# A minibinder for a flavin reductase-like protein

The target was a flavin reductase like domain-containing protein from Sharpea, possibly a single domain of it: MEFDMNVFDCFVNQALLGVGDKEHFNAMTIGWGALGTMWSKPCCTVYVRHSRYTHELLEDNDIFTVSFFEPKYKKNMVVYGQKSGRDTDKEAISGFTLEKKGEGVGFKEAKKTLVCRKLYKQTLDTKLMPQDIVEKHYPDGNVHDMYIAEVLEIID

The starting binder had 69 residues in three helices and adjoining loops: DEEREEARRRFRKAYDRWVEELQKAEDELDEGVQEALRRLLAAYEELMEAGAMDDEQEQAVNVIQMFVR

The site combined a target helix running from Lys74 to Gly81, a strand bearing Met28 and Thr29, and a basic patch at Arg49 and Arg52. The binder met it mainly with helices 1 and 3. Structures and outcomes alike were computed rather than measured, each effect coming from a comparison of predicted interfaces.

## D1S+V19A

After D1S+V19A, the binder was predicted to hold the target more tightly than the starting design did. Position 1 made no lasting contact either way. Binder Val19 had rested against target Val78; alanine only grazed it, while binder Tyr15 now packed there, perhaps given room. Binder Arg4 and Arg8 also gained salt bridges to target Asp140. This mutant became the baseline, the design on which further mutations were built.

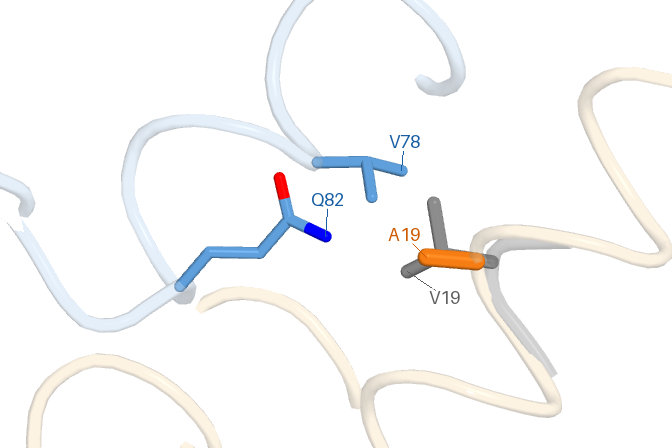
V19A beside target Val78 and Gln82, with the old side chain gray, the new one orange and target residues blue. Throughout, dashed lines are the polar contacts of just the one model drawn; the text goes by what most predictions agree on, which may be fewer bonds.

## A25S+Q57R

Carrying A25S+Q57R, the binder formed a far weaker predicted interaction than the baseline. Residue 25 kept its backbone hydrogen bond to target Lys75, and residue 57 still had no steady partner. Binder Asp54 lost its bonds to target Arg49 and Asn142, but the mutated residues' own contacts offered no explanation. Neither mutation was kept.

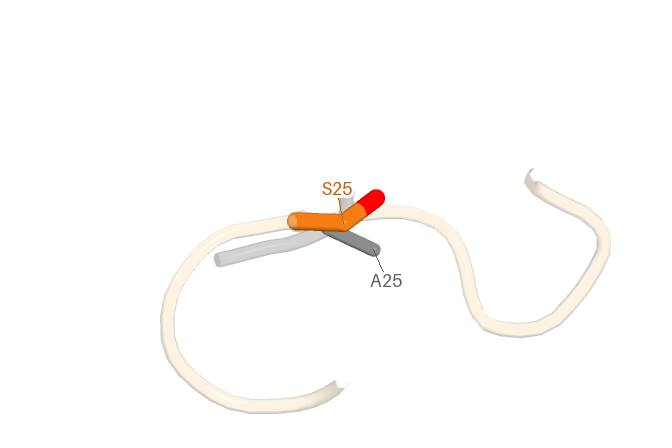
A25S, with no target residue near enough to be drawn.

## L22Y+F67Y

With L22Y+F67Y in place, predicted binding stayed about level. Binder Tyr22 spread over target Lys74, Lys75 and Val78 but lost the backbone hydrogen bond to Lys75. Binder Tyr67 hydrogen-bonded to target Lys74 while giving up packing on Lys75 and Val78. Gains and losses may have cancelled, and the baseline stood.

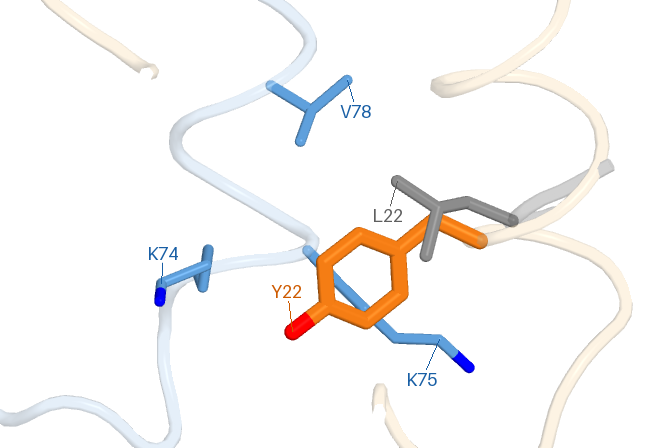
L22Y beside target Lys74, Lys75 and Val78.

## R8E+A60M

The R8E+A60M mutant was computed to bind much less strongly than the baseline and was discarded. Reversing the charge at position 8 removed the salt bridge to target Asp140. Binder Met60 pressed on target Gly81, which alanine had only brushed, and binder Asp54 again lost its bonds. Either charge or crowding could have been responsible.

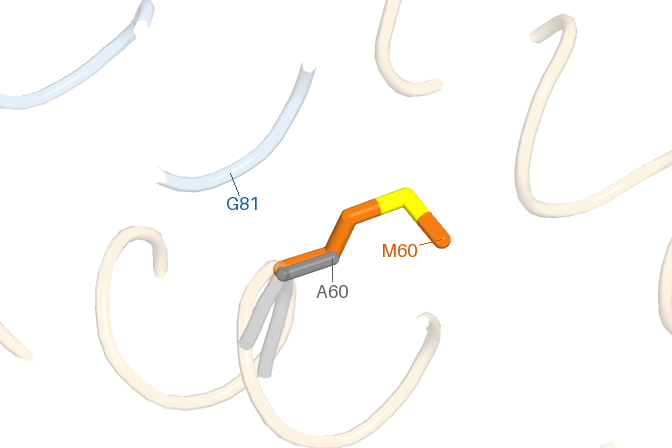
A60M beside target Gly81.

## V63E+R69N

Carrying V63E+R69N, the binder was severely impaired in modelled binding. Binder Val63 had nestled against target Met77 and Val78; glutamate kept only Val78, and its charge probably suited this nonpolar patch poorly. Binder Asn69 lost all the arginine's contacts, including a salt bridge to target Asp9. The whole binder shifted, and the pair was dropped.

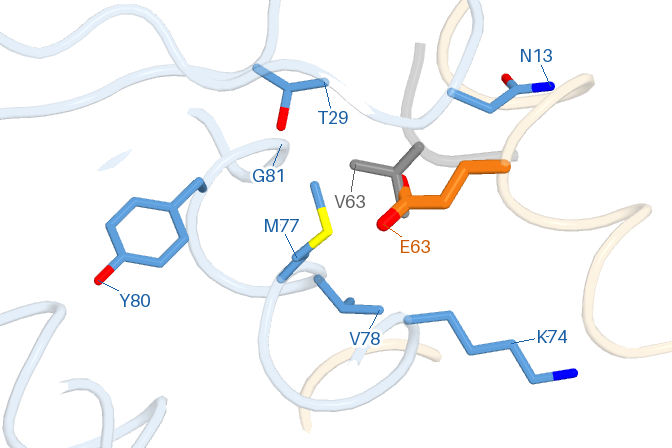
V63E among target residues including Met77, Val78 and Tyr80.

## A25D+D55S+Q65Y+F67I

As a variant of the baseline, A25D+D55S+Q65Y+F67I was a far weaker predicted binder and was set aside. It could not be placed reliably, so its contacts were unknown. Plausible costs were the loss of binder Asp55, which had paired with target Arg52, and of the Phe67 ring, which had covered target Lys74, Lys75 and Val78.

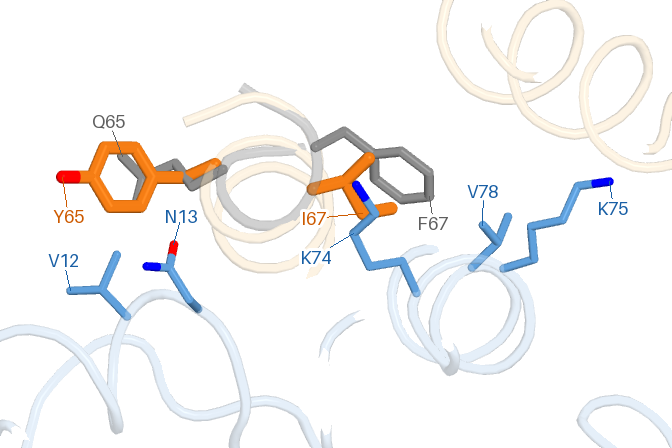
F67I and Q65Y overlaid on the baseline pose, near target Val12, Lys74 and Val78.

## M53D+Q59E+N62D+Q65P

After M53D+Q59E+N62D+Q65P, the binder was expected to hold on far more loosely, and no trustworthy arrangement emerged. Binder Gln59 and Asn62 had both hydrogen-bonded to target Thr29. Their acidic counterparts have similar shapes but lack the amide donor, and proline may also have distorted helix 3. The baseline was retained.

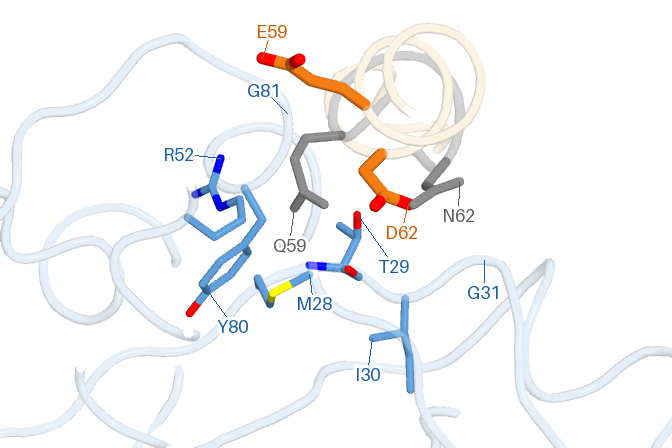
N62D and Q59E overlaid on the baseline pose, near target Met28, Thr29 and Arg52.

## A25I+Q59N+N62L+F67L

Carrying A25I+Q59N+N62L+F67L, the binder formed a much weaker computed interaction, of uncertain geometry. Asparagine at 59 retained an amide but shortened its reach, and a leucine side chain at 62 could not hydrogen-bond. Both links to target Thr29 may therefore have suffered, alongside the loss of the ring at 67. None was carried forward.

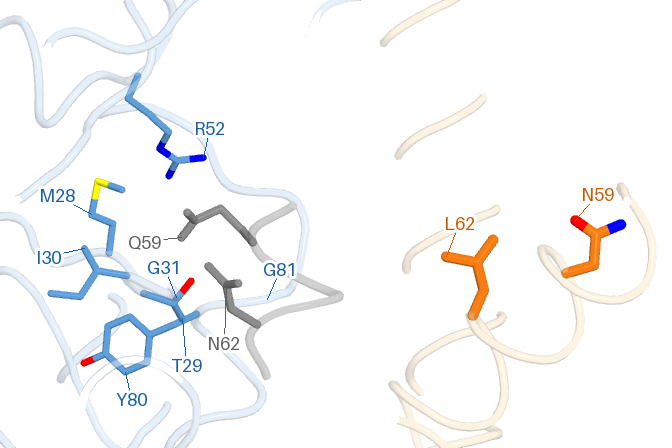
Q59N and N62L superimposed on the baseline pose, near target Met28, Thr29 and Ile30.

## D55K+E56F+E58K+F67N

With D55K+E56F+E58K+F67N in place, predicted binding fell steeply, leaving no dependable complex. Binder Asp55 and Glu58 had formed salt bridges with target Arg52 and Arg49, respectively, so lysines there were probably repelled. Asparagine at 67 also offered little nonpolar surface. The mutant was rejected.

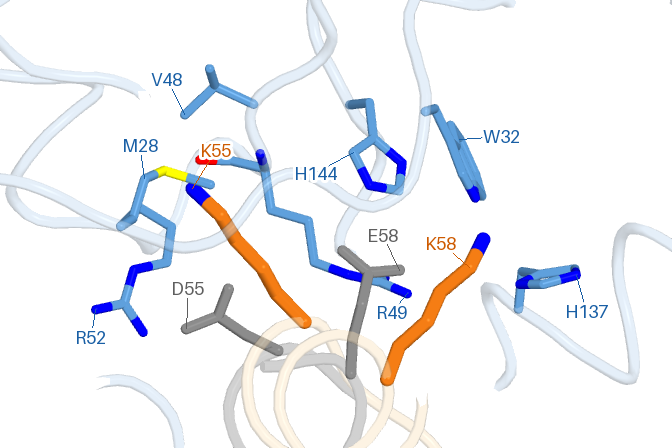
D55K and E58K overlaid on the baseline pose, near target Arg49, Arg52 and His144.

## Y15F+D54N

The Y15F+D54N mutant was predicted to bind less strongly than the baseline and was not kept. Without its hydroxyl, residue 15 lost its hydrogen bond to the backbone of target Val78, along with its packing there. Binder Asn54 hydrogen-bonded to target Asp140 and Asn142 but gave up the salt bridge to Arg49. Either loss could explain the decline.

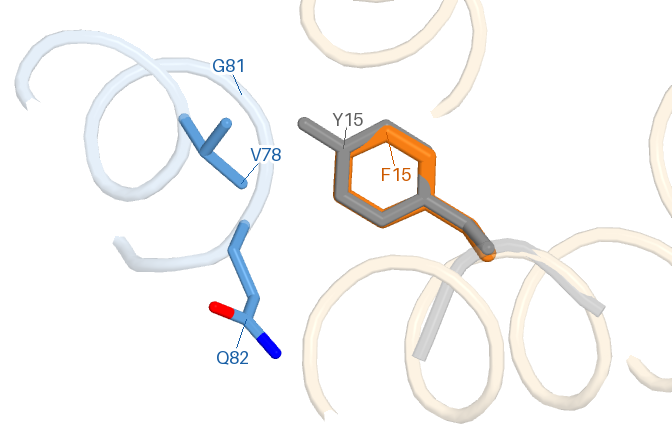
Y15F beside target Val78, Gly81 and Gln82.

## R12P+A25N+E28H+F67S

Carrying R12P+A25N+E28H+F67S, the binder was greatly impaired in predicted binding, and its position was unresolved. Proline may have disrupted helix 1, histidine removed the acid that had paired with target Lys74, and serine was probably too small and polar to replace binder Phe67. The baseline remained.

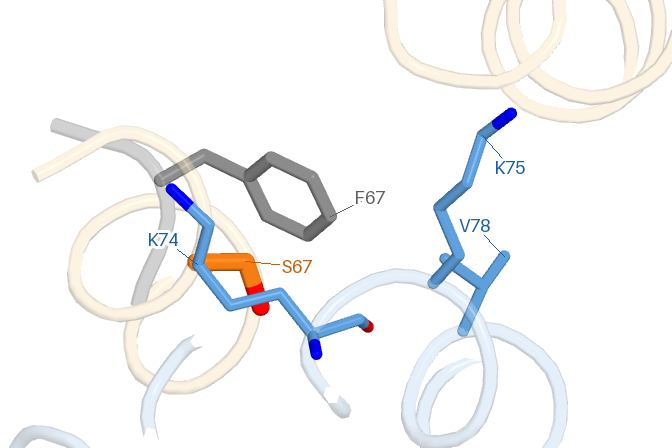
F67S superimposed on the baseline pose, near target Lys74, Lys75 and Val78.

## R4I+D27S+E58Y+Q59F

R4I+D27S+E58Y+Q59F was modelled as a much weaker binder and was discarded. Binder Phe59 packed broadly, reaching target Leu16 and Tyr80, but lost the hydrogen bonds to Thr29. Binder Tyr58 lay against target Arg49 and Arg52 without the former salt bridge or the bond to His144. The bridges to target Asp140 also vanished. Added packing apparently could not repay these polar losses.

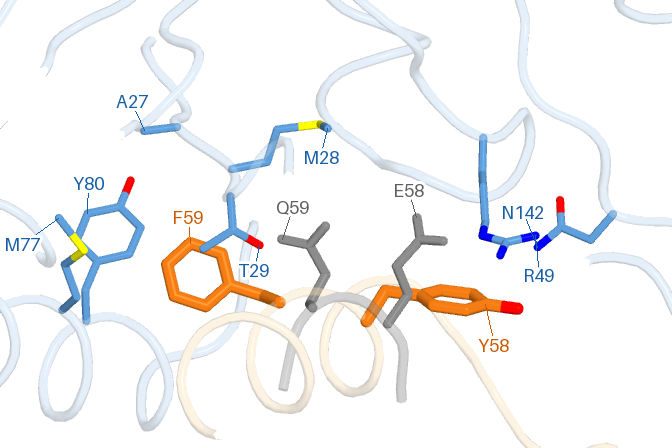
Q59F and E58Y among target residues including Thr29, Arg49 and Tyr80.

## Y15F+E58D+Q65L+F67Y

After Y15F+E58D+Q65L+F67Y, the predicted hold was far looser than the baseline's. Binder Phe15 again lacked the hydrogen bond to target Val78, and the shorter Asp58 kept target Arg49 but lost His144. Binder Asp54 lost its bonds too. Binder Leu65 still touched target Val12, and new hydrogen bonds from binder Tyr67 to the target backbone evidently did not compensate. All were dropped.

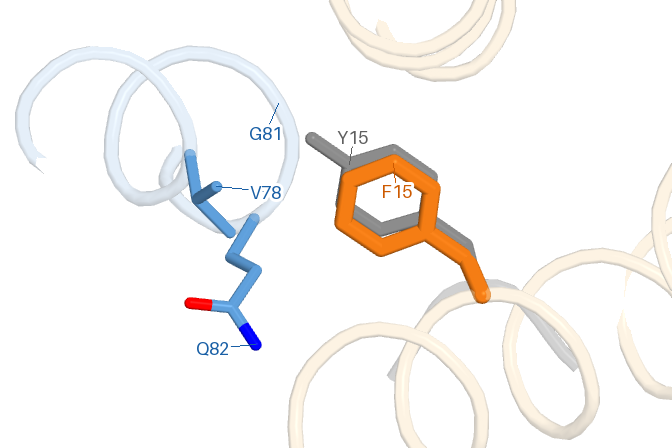
Y15F with target Val78, Gly81 and Gln82.

## E26M+M48Q+D55N+E56L

Carrying E26M+M48Q+D55N+E56L, the binder formed a far weaker predicted interaction and could not be positioned with confidence. The mutations removed acids near target Lys75, Arg52 and Lys83, as well as the methionine resting on target Lys136. Poorer charge complementarity was a plausible cause. The baseline stood.

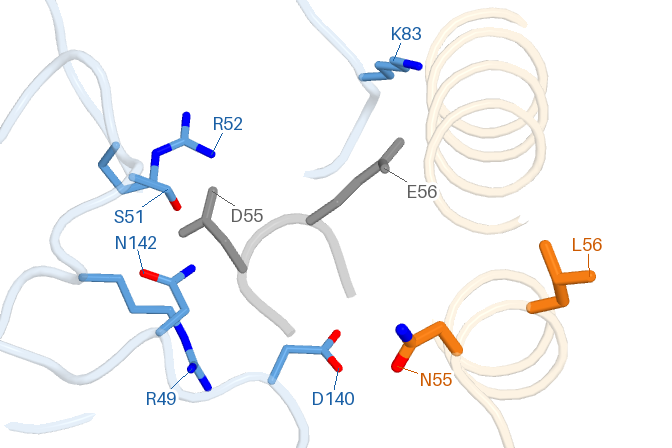
D55N and E56L overlaid on the baseline pose, near target Arg49, Arg52 and Lys83.

## R12F+E26P+Q57V+V61T

With R12F+E26P+Q57V+V61T in place, predicted binding rose, and this mutant became the baseline. Binder Phe12 lay against target Lys83 as arginine had, and removing the like charge may have helped binder Glu56 form its new salt bridge to that lysine. Binder Met53 gained packing on target His137 and Pro139, although binder Arg4, Arg8 and Asp54 lost their salt bridges. Position 26 still only skimmed the target, and 57 and 61 made no lasting contact. No single mutation could be credited.

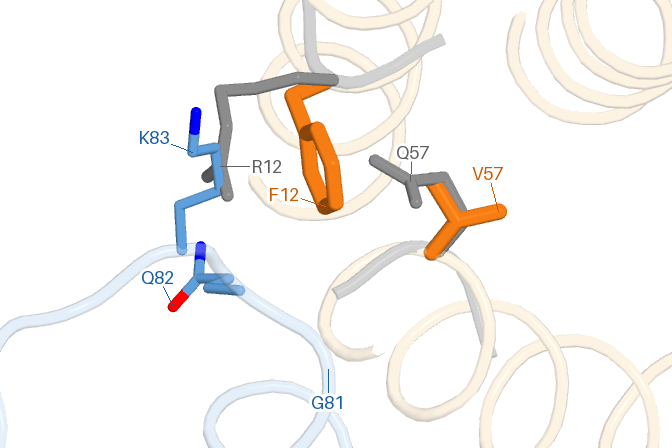
R12F and Q57V with target Gly81, Gln82 and Lys83.

## Q23Y+A25S

The Q23Y+A25S mutant was computed to bind about as strongly as the new baseline and was not adopted. Binder Tyr23 added a contact with target Val78 to no evident benefit, while Ser25 preserved the backbone bond to target Lys75. This tolerance suggested, without proving, that Q57R had been the costly half of A25S+Q57R.

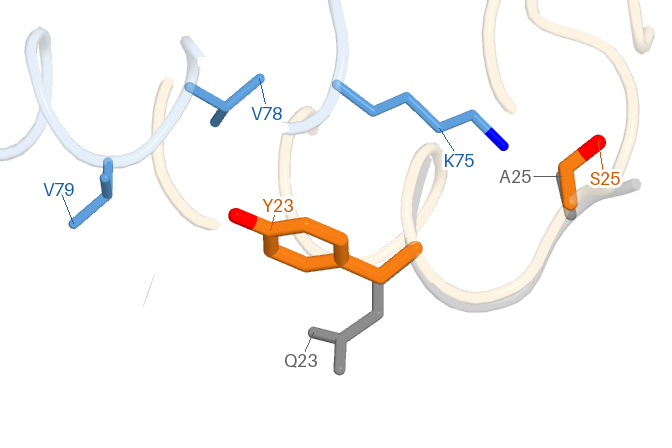
A25S and Q23Y with target Lys75, Val78 and Val79.

## R4W+F12Q+Y15T+Q65Y

Carrying R4W+F12Q+Y15T+Q65Y, the binder was heavily impaired in predicted binding. Binder Gln12 let go of target Lys83, and Thr15 scarcely reached Gln82 of the target, losing the tyrosine's packing and hydrogen bond. Binder Trp4 found no partner, though Tyr65 settled on target Val12. A weakened grip by helix 1 seemed the likeliest cause, and the mutant was rejected.

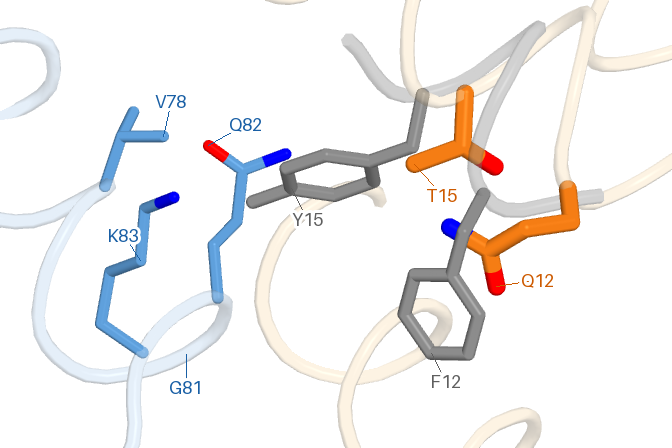
Y15T and F12Q with target Val78, Gly81, Gln82 and Lys83.

## The final design and the target's preferences

The best design, D1S+R12F+V19A+E26P+Q57V+V61T, had a confidently modelled interface and was predicted to bind far better than the starting one: SEEREEARRRFFKAYDRWAEELQKAPDELDEGVQEALRRLLAAYEELMEAGAMDDEVEQATNVIQMFVR

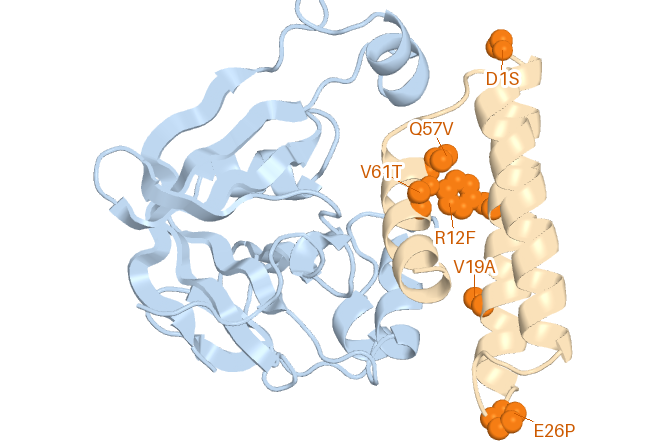
The final complex, with the target pale blue, the binder pale orange and side chains changed from the start as orange spheres.

The predictions favored a helix 3 that matched each patch it crossed. Acids at binder positions 55, 56 and 58 paired with target Arg52, Lys83 and Arg49. The amides of binder Gln59 and Asn62 hydrogen-bonded to target Thr29. Nonpolar binder residues Val63, Met66 and Phe67 covered target Met77 and Val78, and binder Arg69 paired with target Asp9.

On helix 1, they favored tyrosine at 15, which both packed and hydrogen-bonded to the target backbone. Phenylalanine at 12 and alanine at 19 accompanied the gains, though neither was tested alone.

The disfavored combinations suggested avoiding neutral or positive replacements for the acids facing the target's arginines, charge at 63, small residues at 15 or 67, proline within helices, and added bulk at the expense of hydrogen bonds.